Scientist: The surface this minibinder covers, on a CoA-binding protein from Falsigemmobacter, combines loops and helices, with hydrophobic side chains among charged ones.

The target sequence is: MQNSKENSIDQAISAAGVVAVVGFSANADRPVWGVSQYLQAAGLRIIPVNPGLAGQVLMGEKVYASLSEIPAEIPVDTVDVFRRSDQVPAIAAEAIAHLPYLRTLWLQMGVTSPEARALSEEKGVIFVEDRCLKVEHRLRAV

The 63-residue starting binder is: NYRRIMIIILKIMLERLDDMLVRLQRALARAKNEKVRILIRIMIRGVRKMYDEVYRELERLLQ

Here is the predicted structure of the unmutated complex.
């Protein structure tokens, strides 16, 4: 039987429908590209977020400069973060403040934040860190 | 160019490690023998560790 961390990952994946990808990149060599491609092929809607790419259309979606610029009508339930750990507290605060459907804050491999964990838990947002959403999704899509 | 070749190899390794994790999980779901299940779990932990190391090295080279 998996521990409570794995149960949270199960809940996050089963509830995921619209994923905002912070740190999105058009460079196909970056893991964020392959993760985003996998998730979209699996039926999830991918909302790319990167100020340097803002205004382009990638993954069939407009790239937004920030989470707060995503229209509230887009029901982002999951934020998947490919940024340095020291950038995460601001991203977490923005996500929680501006995304009315947010259910999960997911930090990718090598990304951790005690501050973001505390804020997420206080606000009832599922928090995952140091895990790859593609890998965990594939493991559960048997 | 060494760096470019390494990036290609690390990308290939990530894809294969990802596939291996899925195959091991499927094998675990089917396994009935407790000793076999324990071995598969050990293998999954090892593959996750290798995935993490390859992922981090790929990110380092792309900086």
């Amino acid at each position: 039987m998996q521990n409570s961390k794995e149960n949270s990952i199960d809940q996050a994946i089963s509830a995921a429908g619209v994923v905002a990808v912070v740190g999105f990149s058009a460079n196909a060599d970056r893991p964020v590209w392959g993760v985003s491609q996998y998730l979209q092929a699996a039926g999830l809607r991918i909302i790319p977020v990167n100020p340097g790419l803002a205004g382009q259309v990638l993954m069939g979606e407009k790239v937004y400069a920030s989470l707060s610029e995503i229209p509230a009508e887009i029901p982002v339930d999951t934020v998947d973060v490919f940024r340095r750990s020291d950038q995460v507290p601001a991203i977490a605060a923005e996500a929680i403040a501006h995304l009315p459907y947010l259910r999960t804050l997911w930090l990718q491999m090598g990304v951790t934040s005690p501050e973001a964990r505390a804020l997420s838990e206080e606000k009832g947002v599922i928090f995952v860190e140091d895990r790859c959403l593609k890998v965990e999704h594939r493991l559960r899509a048997v | 160019n060494y760096r470019r070749i390494m990036i290609i190899i690390l990308k290939i390794m990530l894809e294969r490690l990802d596939d291996m994790l899925v195959r091991l999980q499927r094998a675990l779901a089917r396994a009935k023998n407790e000793k076999v299940r324990i071995l598969i779990r050990i293998m999954i932990r090892g593959v996750r560790k290798m995935y993490d190391e390859v992922y981090r090295e790929l990110e380092r080279l792309l900086q």

Colleague: Two binder helices face that surface. Every structure and binding outcome here is computed, and none is measured. Each mutant is compared with the baseline, the best design so far.

Scientist: Is the Q25K+Y55L+L58W mutant worse at binding than the starting design?

Colleague: Yes, it is predicted to be far worse. Originally, Gln25 on binder helix 1 rests against target Leu139. On helix 2, Tyr55 and Leu58 cover target Pro31, and Tyr55 also meets Met109. The mutant has no reliable placement, and no single mutation can be blamed.

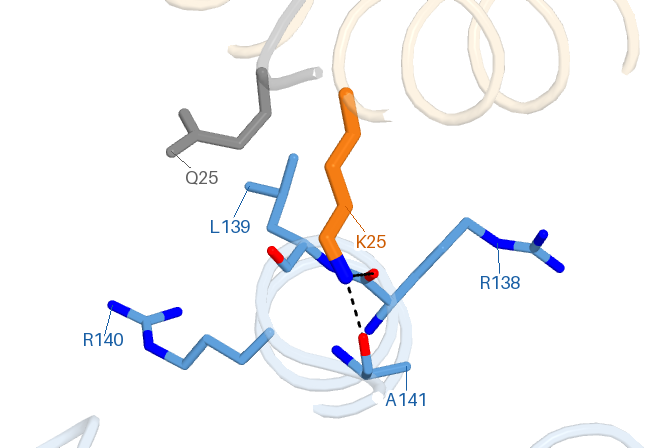
Q25K near target Arg138 and Leu139, with the old side chain gray, the new one orange and target residues blue. In every panel, a dashed line is a polar contact in that particular model; some don't hold up in repeat predictions, and the text doesn't count them.

Scientist: Is binding better after E15D, or not?

Colleague: Not better; it is predicted to be about the same. Glu15 on binder helix 1 forms a salt bridge with target Lys134, while the shorter aspartate finds no lasting partner. That bridge seems dispensable, but the baseline stays.

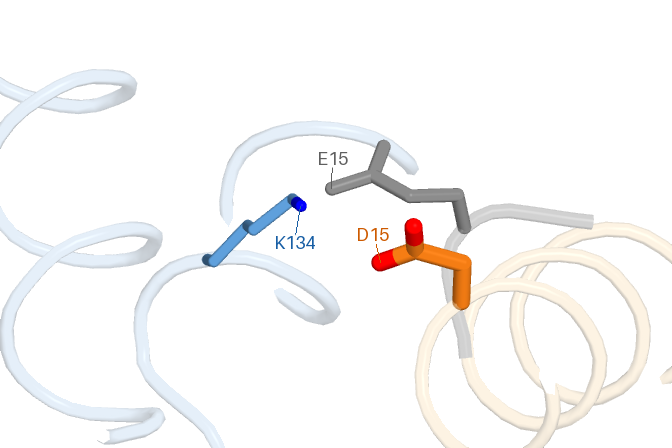
E15D beside target Lys134.

Scientist: How does E59R look for binding?

Colleague: Poor; predicted binding deteriorates. Glu59 on binder helix 2 pairs with target Arg30. Reversing its charge may cause repulsion, though the mutant's placement is too uncertain to tell.

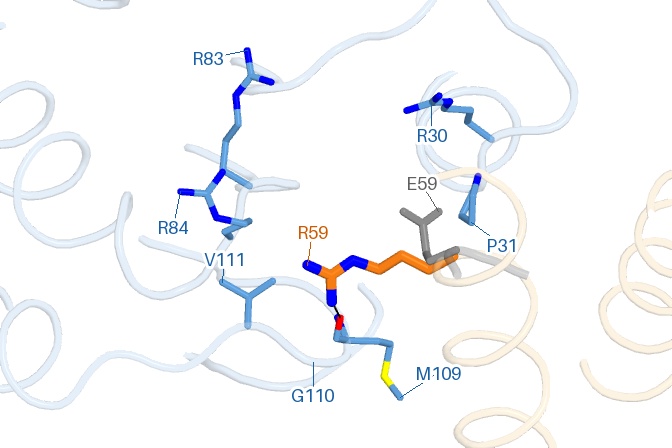
E59R with target Arg30, Pro31, Arg83 and Arg84.

Scientist: Should I prioritize L62K when choosing binders to make?

Colleague: No, predicted binding falls sharply. Leu62, near the end of binder helix 2, lies against target Asp29 and Arg30, with a backbone hydrogen bond to the latter. Lysine yields no dependable complex, perhaps because this spot needs nonpolar packing.

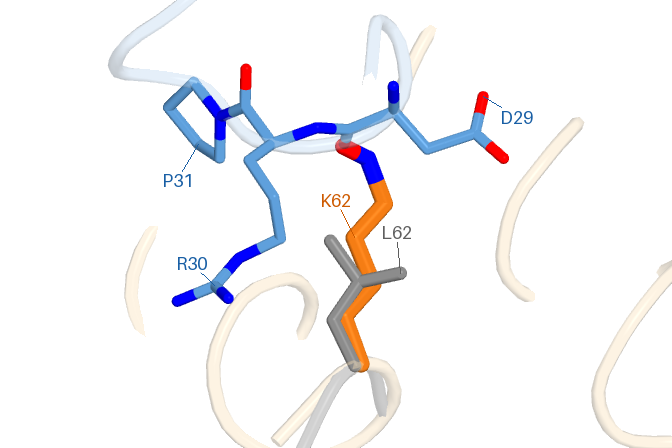
L62K by target Asp29, Arg30 and Pro31.

Scientist: Does R48F weaken or strengthen the grip?

Colleague: It weakens the predicted grip. Arg48 on binder helix 2 bridges to target Glu136, despite the nearby positive Arg131. Phenylalanine cannot form that bridge, a plausible cause, although how this mutant sits is unresolved.

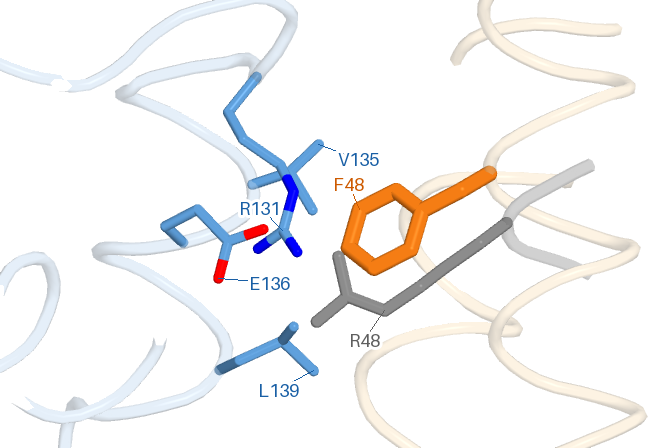
R48F with target Arg131 and Glu136.

Scientist: Is the D52K mutant worse at binding than the baseline?

Colleague: No, it is predicted to be far better, and becomes the baseline. Asp52 on binder helix 2 sits near another negative charge, target Asp130. Lysine forms a salt bridge there and also leans on target Met109. Turning repulsion into attraction apparently outweighs the bridges lost from binder Asp18 to target Lys134 and from binder Glu59 to target Arg30.

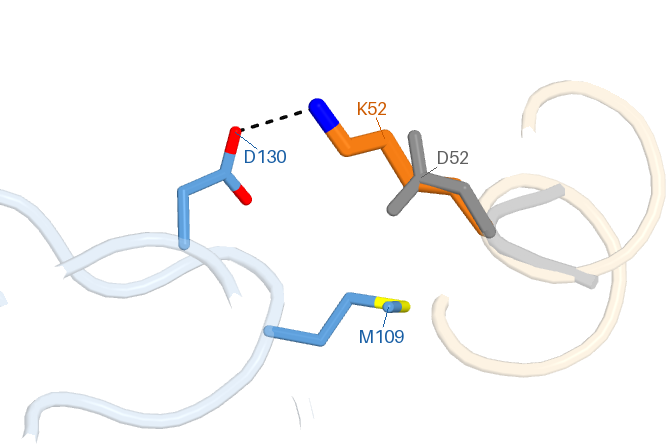
D52K beside target Met109 and Asp130.

Scientist: Does R4H improve binding, or not?

Colleague: It doesn't; the prediction is about level, so Arg4 stays. Neither side chain at this early position on binder helix 1 holds a consistent target contact in this comparison.

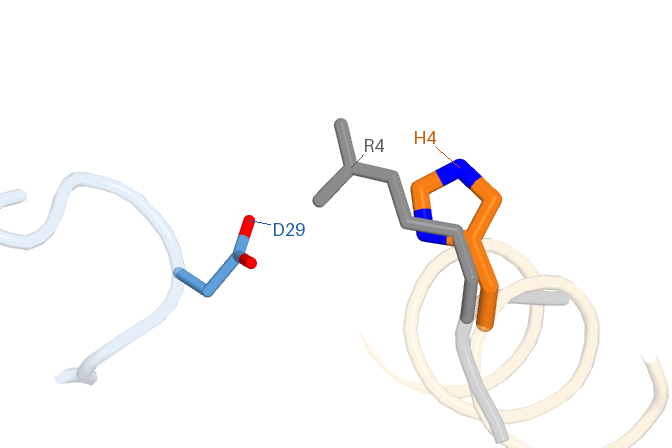
R4H with target Asp29.

Scientist: How does D18W look?

Colleague: Very poor; modelled binding drops steeply. Asp18 on binder helix 1 touches and pairs with target Arg138. Tryptophan instead meets target Val35, Cys132, Lys134 and Val135. Binder Leu14, Leu21 and Val22 gain packing too, but Arg48, Tyr51 and Tyr55 lose target Glu136, Val135 and Met109, respectively. The bulky ring may shift the binder at the expense of helix 2.

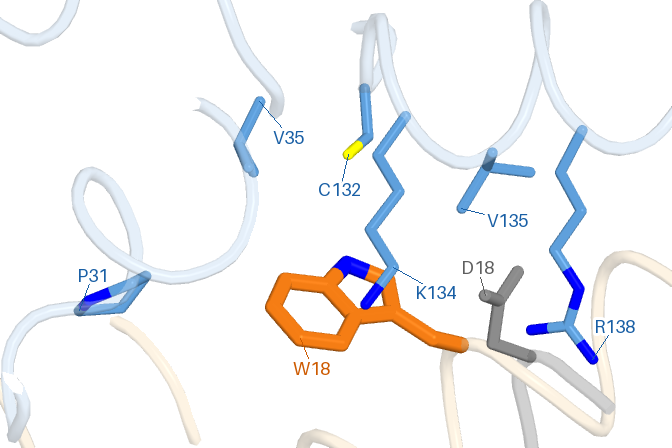
D18W among target Val35, Cys132, Lys134, Val135 and Arg138.

Scientist: Should I prioritize Y55W?

Colleague: Yes, predicted binding rises, and it joins the baseline. Tryptophan keeps tyrosine's contacts with target Pro31 and Met109, adds Val35, Phe82, Gln108 and Cys132, and hydrogen-bonds to the Met109 backbone. The larger ring seems to fill this mostly nonpolar patch better. Binder Asp18 also regains target Lys134, and binder Gln25 reaches target Val142.

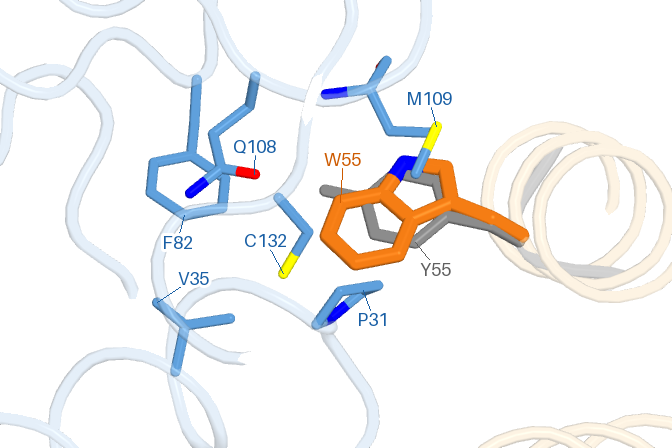
Y55W among target Pro31, Val35, Phe82, Gln108, Met109 and Cys132.

Scientist: Does D18V loosen or tighten the grip?

Colleague: Neither; the computed grip is essentially unchanged, and Asp18 stays. Valine still touches target Arg138 but gives up the bridges to it and Lys134. Binder Gln25 loses target Val142, and Trp55 its hydrogen bond. Binder Glu15 picks up target Lys134, which may compensate.

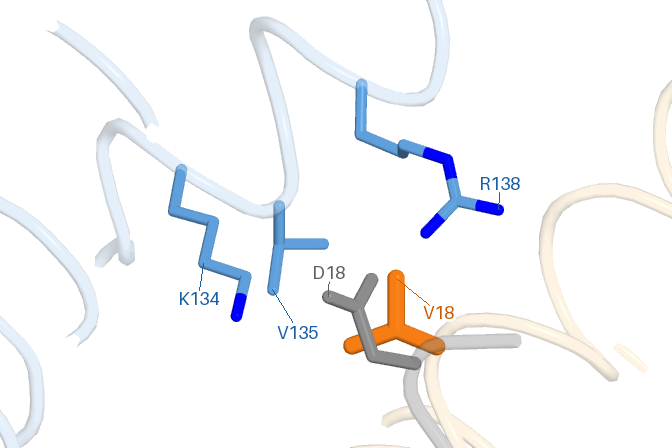
D18V near target Lys134, Val135 and Arg138.

Scientist: Does L21Y bind worse than the baseline?

Colleague: Yes, far worse in the prediction. Leu21 on binder helix 1 only grazes target Val135 and Leu139. Tyrosine presses against Val135, and its helix gains other contacts, but the binder loses Arg48's bridge, Trp55's hydrogen bond and Gln25's contact with target Val142. The ring may be too large to preserve the fit.

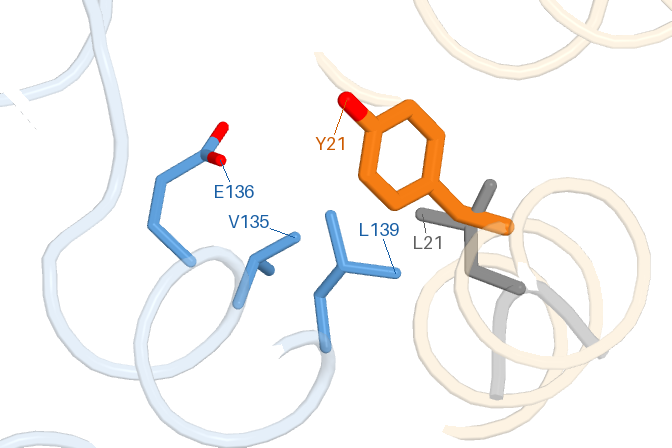
L21Y with target Val135, Glu136 and Leu139.

Scientist: Is binding better after K11S, or not?

Colleague: No, it is expected to be much worse. Lys11 on binder helix 1 lies along target Asp29 and forms a salt bridge with it. Serine hardly reaches that residue, suggesting that lysine's length, charge or both matter.

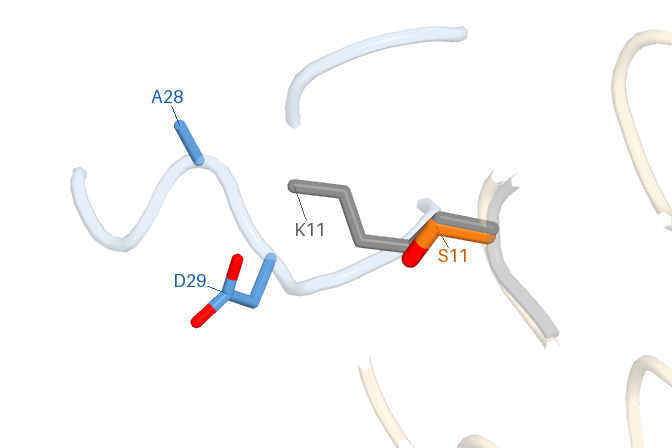
K11S beside target Ala28 and Asp29.

Scientist: How does L21G look for binding?

Colleague: Poor; computed binding declines. Of leucine's light contacts, glycine retains only target Leu139. Binder Gln25 loses target Val142, and Arg48's bridge goes. Glycine may also destabilize the helix.

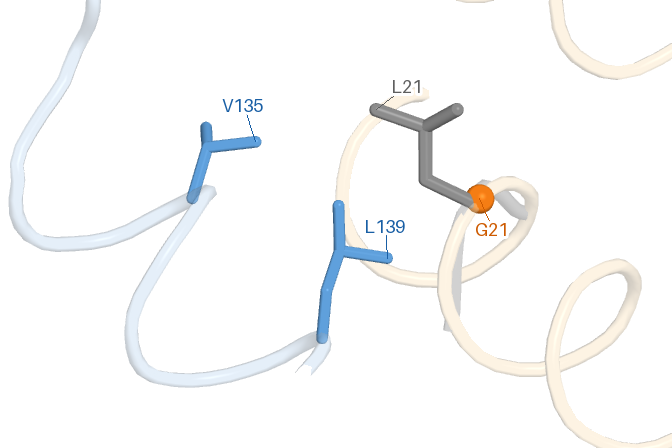
L21G near target Val135 and Leu139.

Scientist: Does L21Q deserve priority?

Colleague: No, predicted binding falls. Glutamine brushes target Val135 and Leu139 as leucine does, so local contacts explain little, though binder Trp55 loses its hydrogen bond. Together with tyrosine and glycine, this suggests a preference for a medium-sized nonpolar side chain.

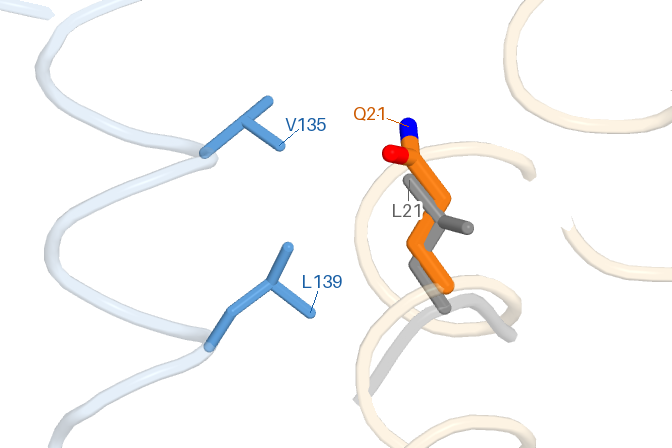
L21Q with target Val135 and Leu139.

Scientist: Does A29N weaken or strengthen the grip?

Colleague: It strengthens the modelled grip and is carried forward. Ala29 on binder helix 1 has no regular target partner. Asparagine hydrogen-bonds to the backbone of target Val142, probably securing this edge of the interface.

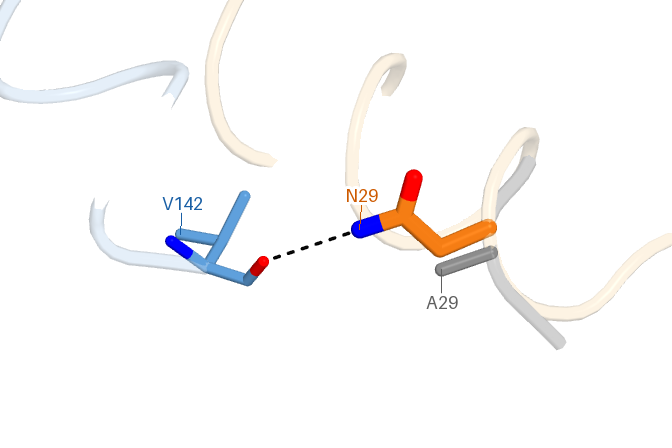
A29N beside target Val142.

Scientist: Is R48I worse at binding than this baseline?

Colleague: Yes, it is predicted to be worse. Isoleucine makes no lasting target contact, and binder Trp55 loses its hydrogen bond. As with phenylalanine, escaping target Arg131's positive charge apparently does not repay losing the bridge to Glu136.

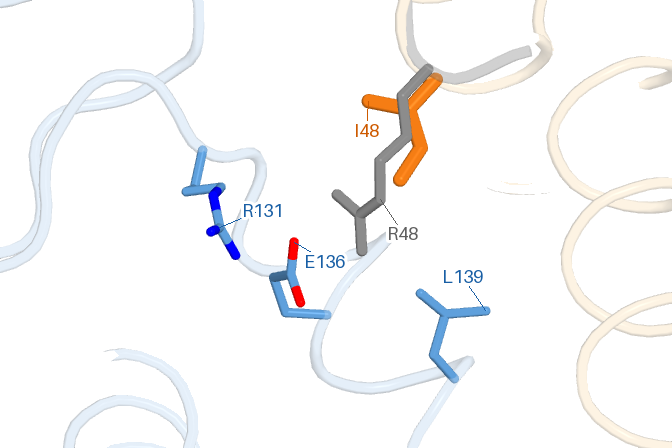
R48I near target Arg131, Glu136 and Leu139.

Scientist: Is binding better after R26I+Y51F+E59L, or not?

Colleague: Better, by prediction, and all three enter the baseline. Their target partners stay the same: Val142 for position 26 on binder helix 1, Met109 and Val135 for 51 on helix 2, and Pro31 for 59. Binder Trp55 loses target Val35. Less polar side chains may suit these nonpolar partners, but no mutation can be credited alone.

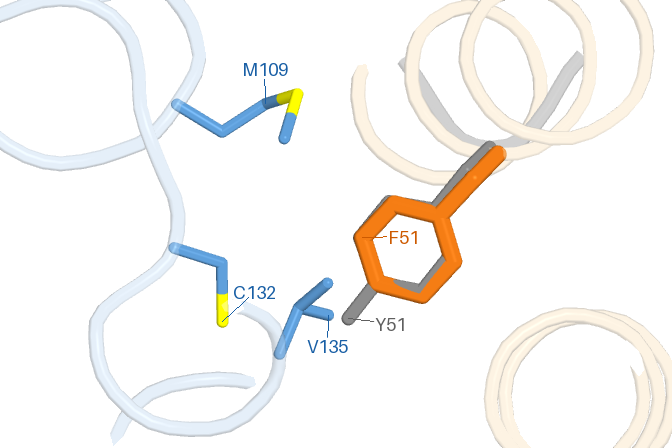
Y51F with target Met109, Cys132 and Val135.

Scientist: How does D18E look?

Colleague: Unremarkable, with predicted binding about unchanged, so Asp18 stays. Glutamate keeps the bridges to target Lys134 and Arg138 and adds packing against Lys134 and Val135, without evident benefit.

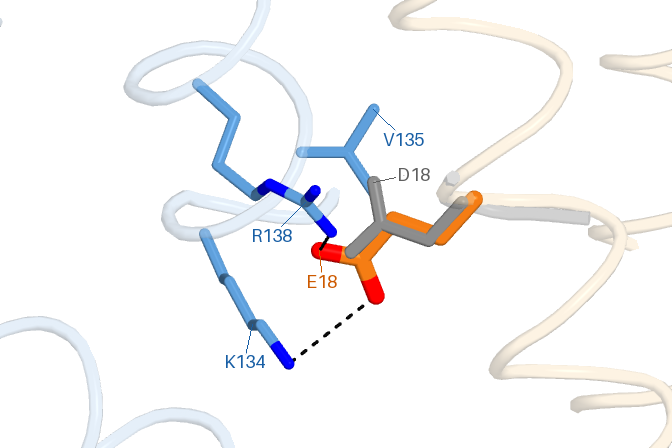
D18E beside target Lys134, Val135 and Arg138.

Scientist: Which design is best overall?

Colleague: The one carrying R26I+A29N+Y51F+D52K+Y55W+E59L. It is predicted to bind far better than the start, with a confidently modelled interface.

Its sequence is: NYRRIMIIILKIMLERLDDMLVRLQIALNRAKNEKVRILIRIMIRGVRKMFKEVWRELLRLLQ

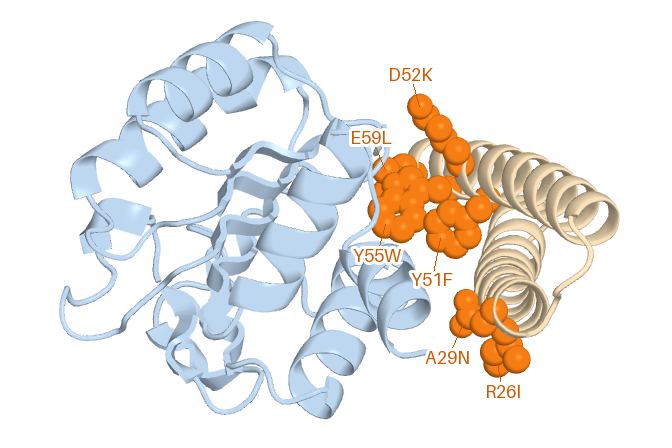
The final complex, with the target pale blue, the binder pale orange and side chains that differ from the start as orange spheres.

Scientist: What does this target want from a binder?

Colleague: The predictions favor positive side chains facing its acidic residues: binder Lys11 at target Asp29, Arg48 at Glu136, and Lys52 at Asp130. They also favor binder Trp55 against target Pro31, Phe82, Met109 and Cys132, leucines at binder positions 21 and 62, and Asn29 bonding to the target's Val142 backbone. Nonpolar residues at binder positions 26, 51 and 59 are favored as a group.

Binder position 18 tolerates aspartate, glutamate or valine. The predictions argue against tryptophan there, as well as tyrosine, glycine or glutamine at 21, serine at 11, nonpolar replacements at 48, aspartate at 52, arginine at 59 and lysine at 62.